Side-chain replacements in a nanobody against a predicted bacterial nucleotidyltransferase

The starting design is a 124-residue nanobody that sits against a mostly helical patch of its target, a predicted nucleotidyltransferase from bacteria, and reaches it with all three CDR loops. Nothing is measured in a laboratory: the structures and the effect of each replacement are computed predictions.

Target sequence: MVNDNNTLTENITRVIHAHAQVDAIYLYGSRAKQTAHAHSDWDIAVVFSHFEPDVKARLLRPQMLEAALERELKLYNQITVIDLEAAPVLLQYSILMSAVKWFDRNVPHVRRVEQSILSKWEKDYERYCL

Starting nanobody: QVQLVESGGGLVQPGGSLRLSCAASGFTLLFYAVAWFRQAPGKEREGVSWLKAGPDSGTYVDSVKDRFTISRHNANNTVYLQMNMLKPEDTAIYYCAARRGIFPGVSPEDYDYWGQGTQVTVSS

Predicted starting complex, target first:
Amino acid sequence: MVNDNNTLTENITRVIHAHAQVDAIYLYGSRAKQTAHAHSDWDIAVVFSHFEPDVKARLLRPQMLEAALERELKLYNQITVIDLEAAPVLLQYSILMSAVKWFDRNVPHVRRVEQSILSKWEKDYERYCL
Amino acid sequence: QVQLVESGGGLVQPGGSLRLSCAASGFTLLFYAVAWFRQAPGKEREGVSWLKAGPDSGTYVDSVKDRFTISRHNANNTVYLQMNMLKPEDTAIYYCAARRGIFPGVSPEDYDYWGQGTQVTVSS
Repeated sequence: MVNDNNTLTENITRVIHAHAQVDAIYLYGSRAKQTAHAHSDWDIAVVFSHFEPDVKARLLRPQMLEAALERELKLYNQITVIDLEAAPVLLQYSILMSAVKWFDRNVPHVRRVEQSILSKWEKDYERYCL
Repeated sequence: QVQLVESGGGLVQPGGSLRLSCAASGFTLLFYAVAWFRQAPGKEREGVSWLKAGPDSGTYVDSVKDRFTISRHNANNTVYLQMNMLKPEDTAIYYCAARRGIFPGVSPEDYDYWGQGTQVTVSS
């Protein structure tokens, strides 16, 4: 019996890279917070390397990765993939606060996305809490 | 006038405890990743503990794991490093550093703001 979290992380990362160009991959949610149980979902957020101008294709990108992951890893109905840049602002912040970063290509795009999300949250905090 | 100020260093016997403080002024530390670095005589500055912006339990270099605890206290804009079971090899100047970002950087060059350092001496 193979029970190696490093192997699963490597397999998820490999499958994503085989199906999309991404600049970052994050695990979030209960598994990132270490509050997961055996049946908890794998909540994955990605930063895609390129803007997809076709709206339908852009919205389908995370679903395509989700399907590939479920199929190749046999984790049916246990994978959620979100496009971080396309998520609503409150969800973006919630994701990053719990996140473990599994992959970072170390390009400016990743830092710009993360800084933008943090800045929006800080402005809301300053407006209502300070 | 952004500033980080460390305090809480000192001389302690092996097995003792110290709590270092890193108080920020001029900015809200909640939105910054924070790290503790240390530098022993003749050695390079090395990472000790790292904290994401926001709520986070922190990470540690293996040599201090289970002995040191990093925590964020937002009410007084301060990050602490609780150091237990201190050993002579923990003797160093400890520096607090912060960067604007959610995720901490591993290396000293990833950080924009630094404190002056506080000496910790563990003598047998």

Residues are numbered sequentially along each chain, without an antibody numbering scheme. In CDR1, L30 rests on target W121 and Y125, and F31 lies against those two as well as L118 and E122. In CDR2, K52 hydrogen-bonds to the target backbone at L96, M97 and A99.

In CDR3, R99 lies near the like charge of target R111. The nanobody's R100 forms a salt bridge with target E122, hydrogen-bonds to S119, leans on L118 and makes a backbone hydrogen bond with Q115. Its I102 meets target L96, M97 and L118, and its F103 sits among target Y26, L96, A99, K101 and E114. Each step makes one replacement in the nanobody and is compared with the best design so far.

Step 1. G101S adds a small polar side chain in CDR3, where the glycine only grazes target Q115 and L118. Computed binding goes up, and the replacement is kept. Serine touches the same two residues just as lightly, so the contacts do not explain the gain. It may restrain a loop that glycine leaves flexible.

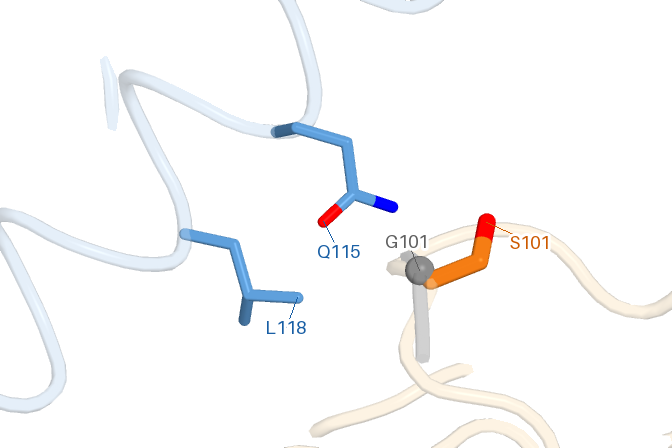
G101S near target Q115 and L118, with the old side chain in gray, the new one in orange and target residues in blue. The close-ups each come from a single predicted structure, whose polar contacts are dashed; the description keeps to bonds found in a majority of the models.

Step 2. F31Y adds a hydroxyl to the CDR1 ring that lies against target L118, W121, E122 and Y125. The predicted effect is strongly negative, and F31 stays. The variant cannot be placed reliably on the target, so there are no new contacts to interpret. The site may have little tolerance for a polar group at the tip of the ring.

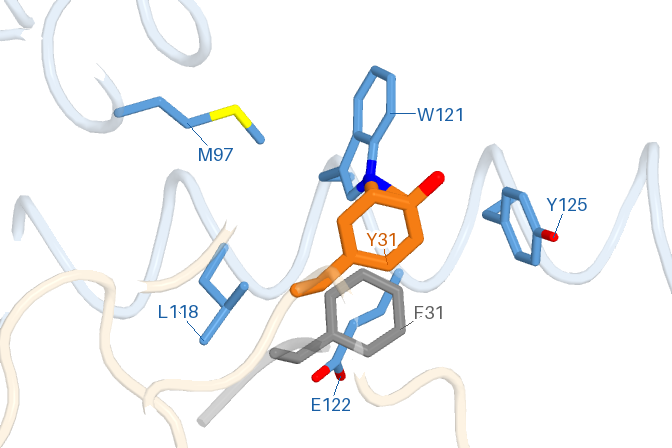
F31Y with target M97, L118, W121, E122 and Y125.

Step 3. R99E reverses the charge of a CDR3 residue that, in the present design, has no lasting contact with the target. The variant scores above the best design so far and takes its place, carrying S101 and E99. The glutamate has no regular partner either, but the neighboring R100 gains a hydrogen bond to target Q115. Since R99 began near target R111, relief of charge repulsion is a plausible contribution.

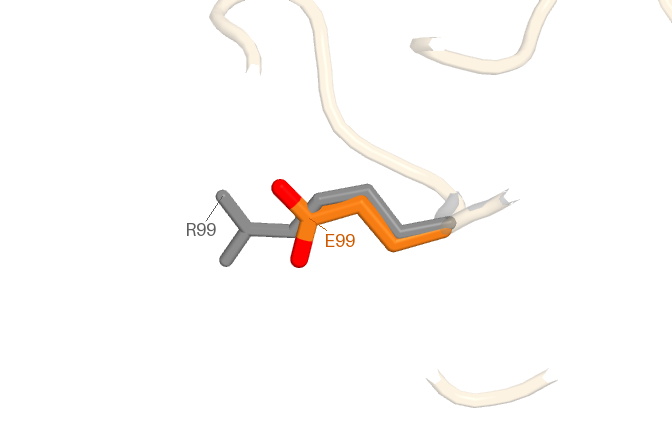
R99E, with no target residue close enough to be drawn.

Step 4. A53L enlarges a CDR2 side chain that just brushes target W121. Computed binding is essentially unchanged, and alanine is retained. The leucine settles against target M97, while the nanobody's K52 loses its hydrogen bond to the backbone of target A99. The added hydrophobic contact and the lost bond may offset each other.

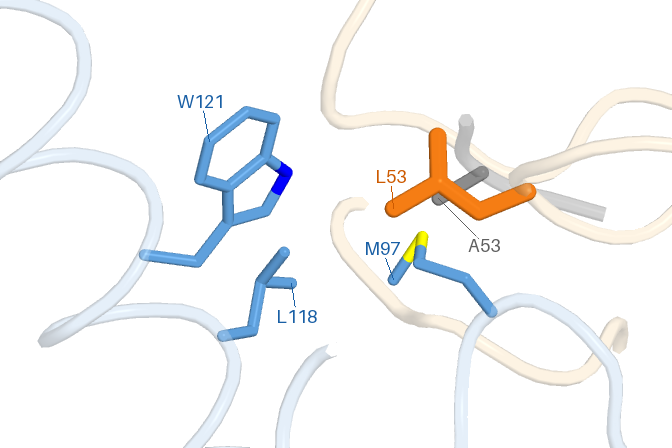
A53L with target M97, L118 and W121.

Step 5. F31R puts a long, positively charged side chain in place of the ring that covers target L118, W121, E122 and Y125. It scores far below the best design so far and is discarded. Arginine keeps only Y125 and makes no salt bridge with E122. The nanobody's L30 also leaves target Y125, its I102 leaves L118, and its K52 loses the bond to A99. The ring seems to help seat all three loops.

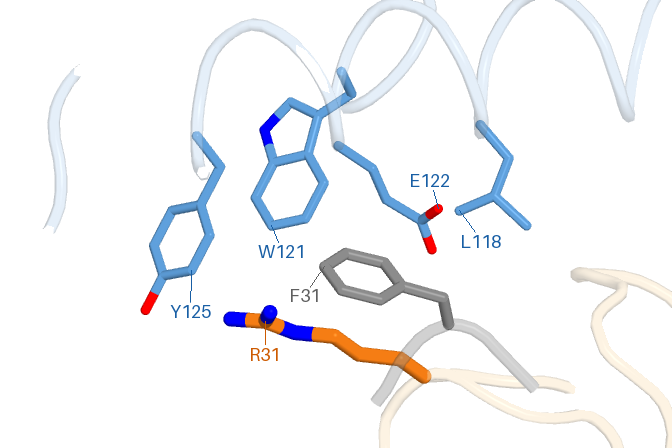
F31R with target L118, W121, E122 and Y125.

Step 6. S101L exchanges the serine, in light contact with target Q115 and L118, for a larger hydrophobic residue. The predicted effect is neutral, so serine remains. Leucine makes no closer contact, although the adjacent I102 picks up target E114. That two such different residues fare alike suggests this position matters more for loop shape than for packing.

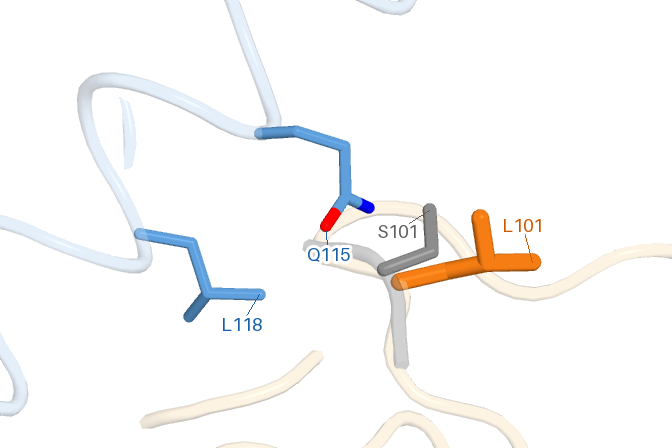
S101L with target Q115 and L118.

Step 7. F103I substitutes a branched aliphatic side chain for the CDR3 ring held among target Y26, L96, A99, K101 and E114. Computed binding goes down sharply, and F103 is kept. Isoleucine reaches only Y26. The nanobody's K52 now rests on target M97 but loses its bond to L96, while its F31 comes off L118 and its R100 loses a bond to Q115. The shorter side chain probably cannot fill the pocket, loosening the surrounding fit.

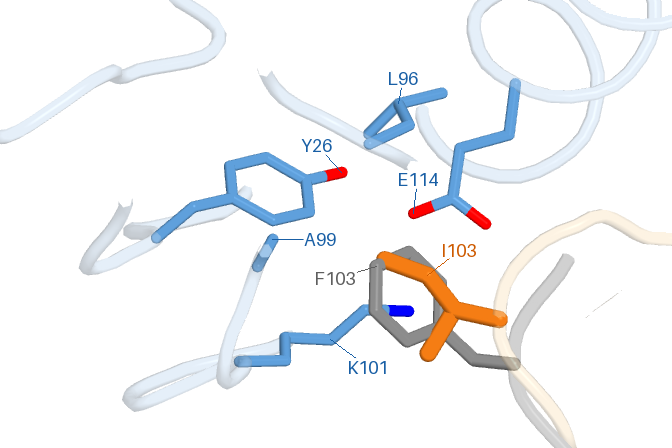
F103I with target Y26, L96, A99, K101 and E114.

Step 8. F103Y adds a hydroxyl to the same ring, bordered by target Y26, L96, A99, K101 and E114. The predicted effect is large and negative, and the replacement is dropped. Tyrosine keeps Y26, K101 and E114 but misses the nonpolar L96 and A99. The nanobody's I102 gains target E114, and its R100 loses a bond to Q115. The hydroxyl may keep the ring from settling fully, so an aromatic ring alone appears insufficient.

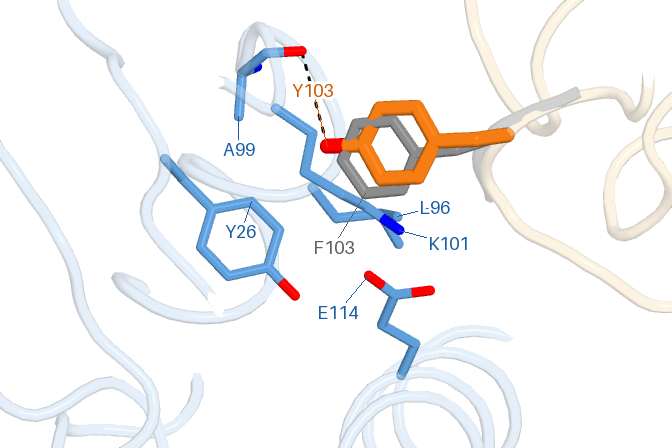
F103Y with target Y26, L96, A99, K101 and E114.

Step 9. F31N places a small amide where phenylalanine meets target L118, W121, E122 and Y125. The variant scores well below the best design so far and is set aside. Asparagine hydrogen-bonds to target Y93 and E122 and touches L118, and the nanobody's E99 forms a salt bridge with target R111. However, position 31 no longer contacts target W121 or Y125, the nanobody's L30 leaves Y125, and its K52 loses the bond to A99. The new polar contacts apparently cannot make up for the lost aromatic packing.

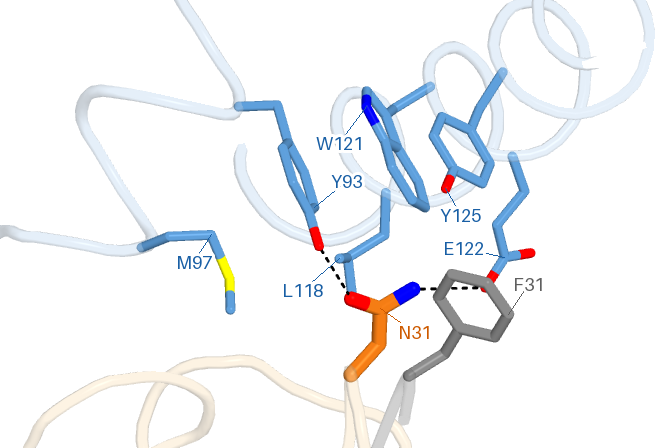
F31N with target Y93, M97, L118, W121, E122 and Y125.

Step 10. I102F brings an aromatic ring to a CDR3 position that now touches target L96 and L118. The predicted effect is positive, and F102 joins S101 and E99 in the best design so far. The ring keeps both contacts and extends to target Y93, M97, I117 and W121. The nanobody's R100 gains a hydrogen bond to target S119, while its K52 gives up the one to M97. Phenylalanine probably fills a hydrophobic hollow between helices that isoleucine only partly occupies.

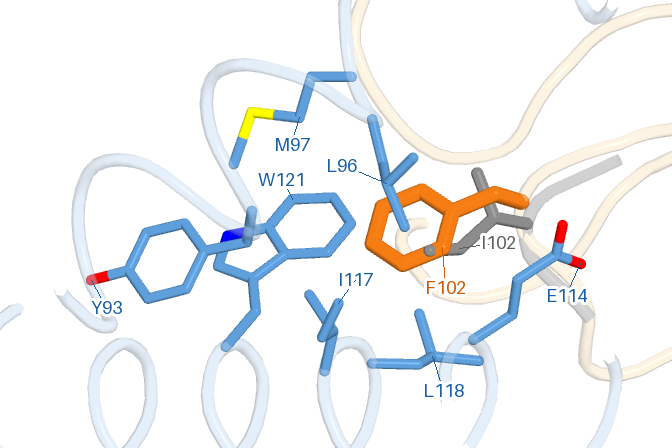
I102F with target Y93, L96, M97, E114, I117, L118 and W121.

Step 11. F102P puts proline in place of the ring bedded among target Y93, L96, M97, I117, L118 and W121. Computed binding goes down steeply, so F102 stays. Proline touches only target L96 and E114, and the nanobody shifts on the surface. Its L30 loses target W121, its F103 loses L96, and its R100 loses a bond to Q115. Proline likely both empties the hollow and constrains the loop backbone unfavorably.

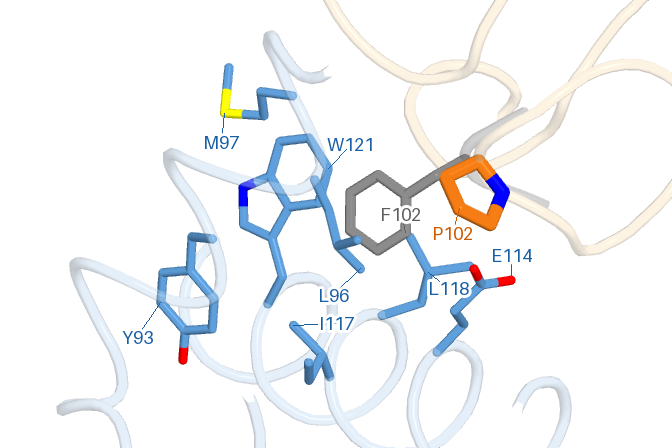
F102P with target Y93, L96, M97, E114, I117, L118 and W121.

Step 12. F31D introduces a short acidic side chain where the ring contacts target L118, W121, E122 and Y125. This variant scores far below the best design so far and is not kept. No dependable pose emerges. A reasonable inference is that aspartate removes the hydrophobic contact while placing a negative charge beside target E122.

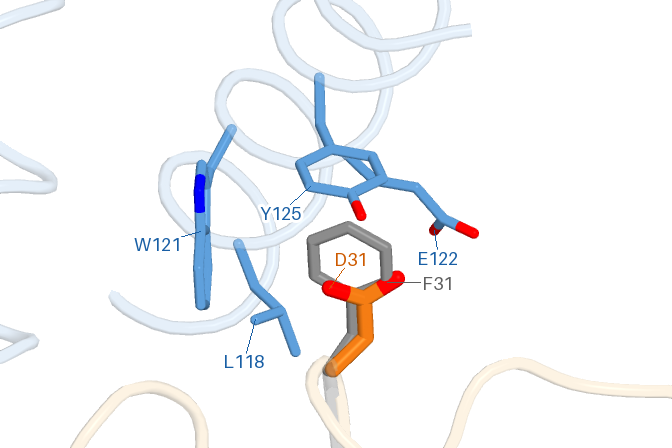
F31D laid onto the earlier design's pose, with target L118, W121, E122 and Y125.

Step 13. L30A shortens the CDR1 side chain that rests on target W121 and Y125. Computed binding goes down, and leucine is retained. Alanine scarcely reaches W121 and loses Y125. The nanobody's K52 also loses its bond to target A99, and its F102 loses Y93. Leucine's length seems useful for covering the two aromatic rings.

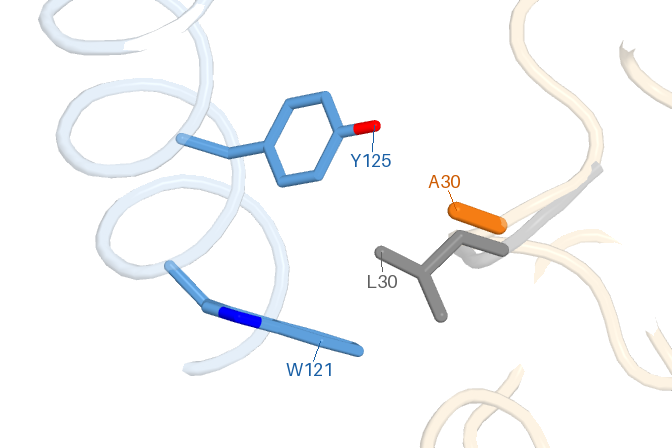
L30A with target W121 and Y125.

Step 14. F31Y is tried again, now with E99 and F102 present, at the ring that meets target L118, W121, E122 and Y125. The predicted effect is negative, though less so than in step 2, and F31 remains. Tyrosine holds W121, E122 and Y125 but loses L118, and the nanobody's F102 loses target Y93 and M97. The hydroxyl may displace the ring, with the improved CDR3 perhaps cushioning the cost.

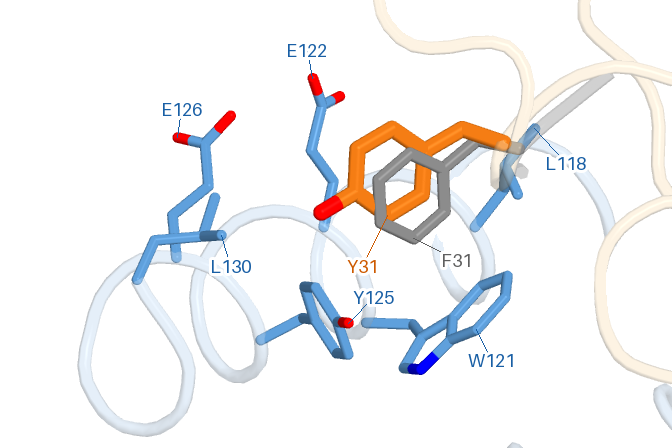
F31Y with target L118, W121, E122, Y125, E126 and L130.

Step 15. G54V adds a branched side chain in CDR2, where glycine lightly touches target W121. Computed binding goes down by a wide margin, and glycine stays. Valine lies against target M97 and W121, but the nanobody's F102 loses Y93 and M97. The valine may crowd that ring out of position, or strain a turn that suits glycine.

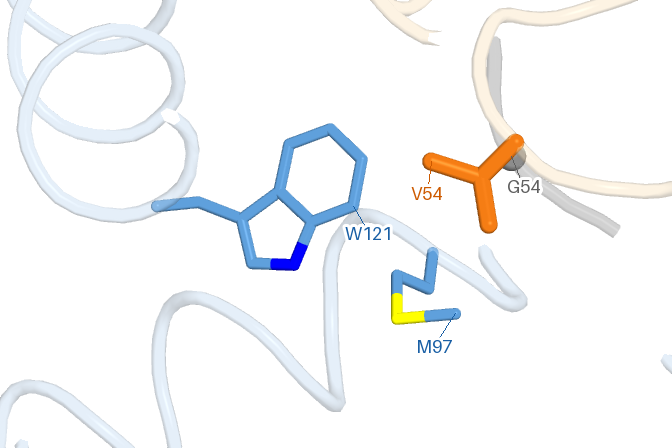
G54V with target M97 and W121.

Step 16. F102V puts a small branched residue in place of the ring that spans target Y93, L96, M97, I117, L118 and W121. The variant scores below the best design so far and is dropped. Valine touches only L96 and L118, as isoleucine did. The nanobody's K52 regains its bond to target M97 and its E99 pairs with R111, while its R100 loses a bond to Q115. Once more, polar gains elsewhere do not seem to compensate for lost packing.

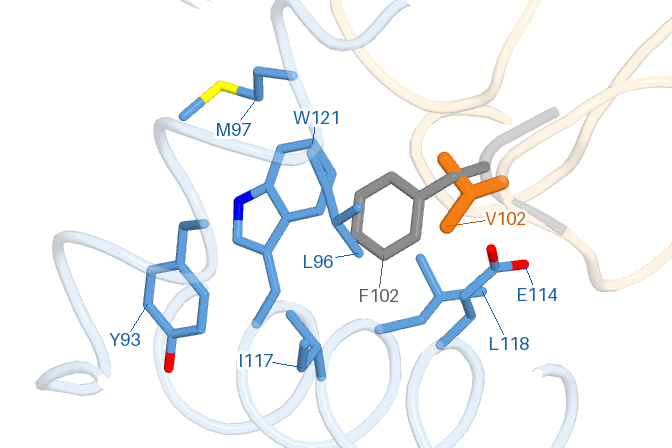
F102V with target Y93, L96, M97, E114, I117, L118 and W121.

Step 17. F103L tests leucine in place of the ring enclosed by target Y26, L96, A99, K101 and E114. The predicted effect is strongly negative, and phenylalanine is retained. Leucine keeps only Y26 and K101. The nanobody's F31 loses target L118, its K52 loses the bond to L96, and its F102 loses Y93. Isoleucine, tyrosine and leucine all miss target L96 and A99, suggesting that this pocket needs phenylalanine's particular shape.

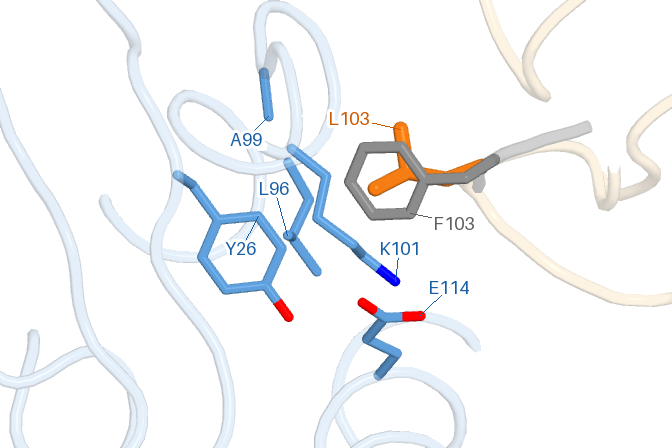
F103L with target Y26, L96, A99, K101 and E114.

Step 18. F31L puts a nonpolar, aliphatic side chain where the ring lies on target L118, W121, E122 and Y125. Computed binding goes down markedly, and the replacement is discarded. Leucine contacts just W121 and E122. The nanobody's T28 now touches target Y125, but its K52 loses the bond to A99 and its F102 loses Y93. Hydrophobicity alone appears insufficient, since only phenylalanine, of the residues tried here, spans all four target side chains.

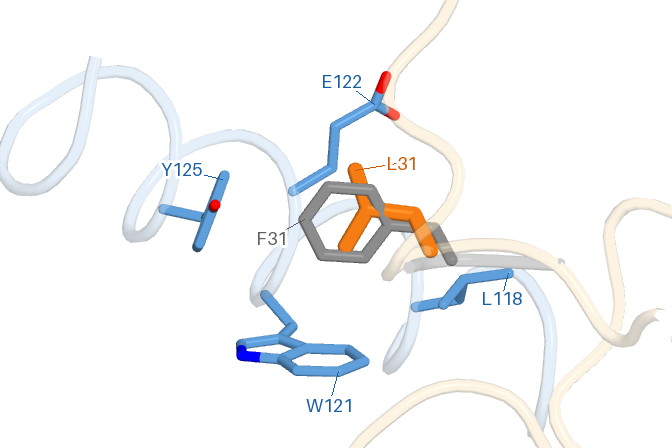
F31L with target L118, W121, E122 and Y125.

The best design overall is the one from step 10, carrying R99E+G101S+I102F. It scores far above the starting nanobody, and its interface is predicted with confidence.

Final nanobody: QVQLVESGGGLVQPGGSLRLSCAASGFTLLFYAVAWFRQAPGKEREGVSWLKAGPDSGTYVDSVKDRFTISRHNANNTVYLQMNMLKPEDTAIYYCAAERSFFPGVSPEDYDYWGQGTQVTVSS

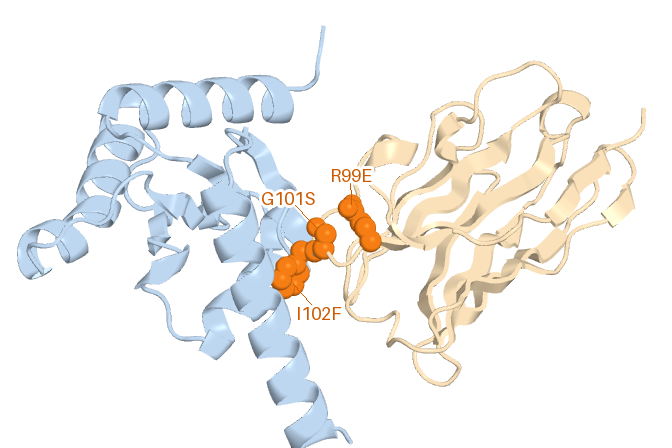
The whole final complex, with the target in pale blue, the nanobody in pale orange and the side chains that differ from the start as orange spheres.

Against this target, the predictions favor an interface carried by three phenylalanines. The nanobody's F31 covers the helical face formed by target L118, W121, E122 and Y125, with L30 beside it on W121 and Y125. Its F102 fills the hollow lined by target Y93, L96, M97, I117, L118 and W121, and its F103 fits among target Y26, L96, A99, K101 and E114.

Two basic nanobody residues supply the polar contacts, although neither is tested by replacement. K52 hydrogen-bonds to the target backbone at L96 and A99, and R100 pairs with target E122 and hydrogen-bonds to Q115 and S119. At the edge of the interface, the predictions prefer glutamate to arginine at nanobody position 99 and serine to glycine at 101, where leucine does about as well as serine. Position 53 accepts alanine or leucine.

The changes to avoid, by these predictions, are smaller side chains at nanobody positions 30 and 102, especially proline at 102, and valine in place of G54. Polar, charged and aliphatic substitutes at 31, aliphatic ones at 103, and even tyrosine at either position are also disfavored. An added contact is not expected to help when it comes at the expense of the packing of the three rings.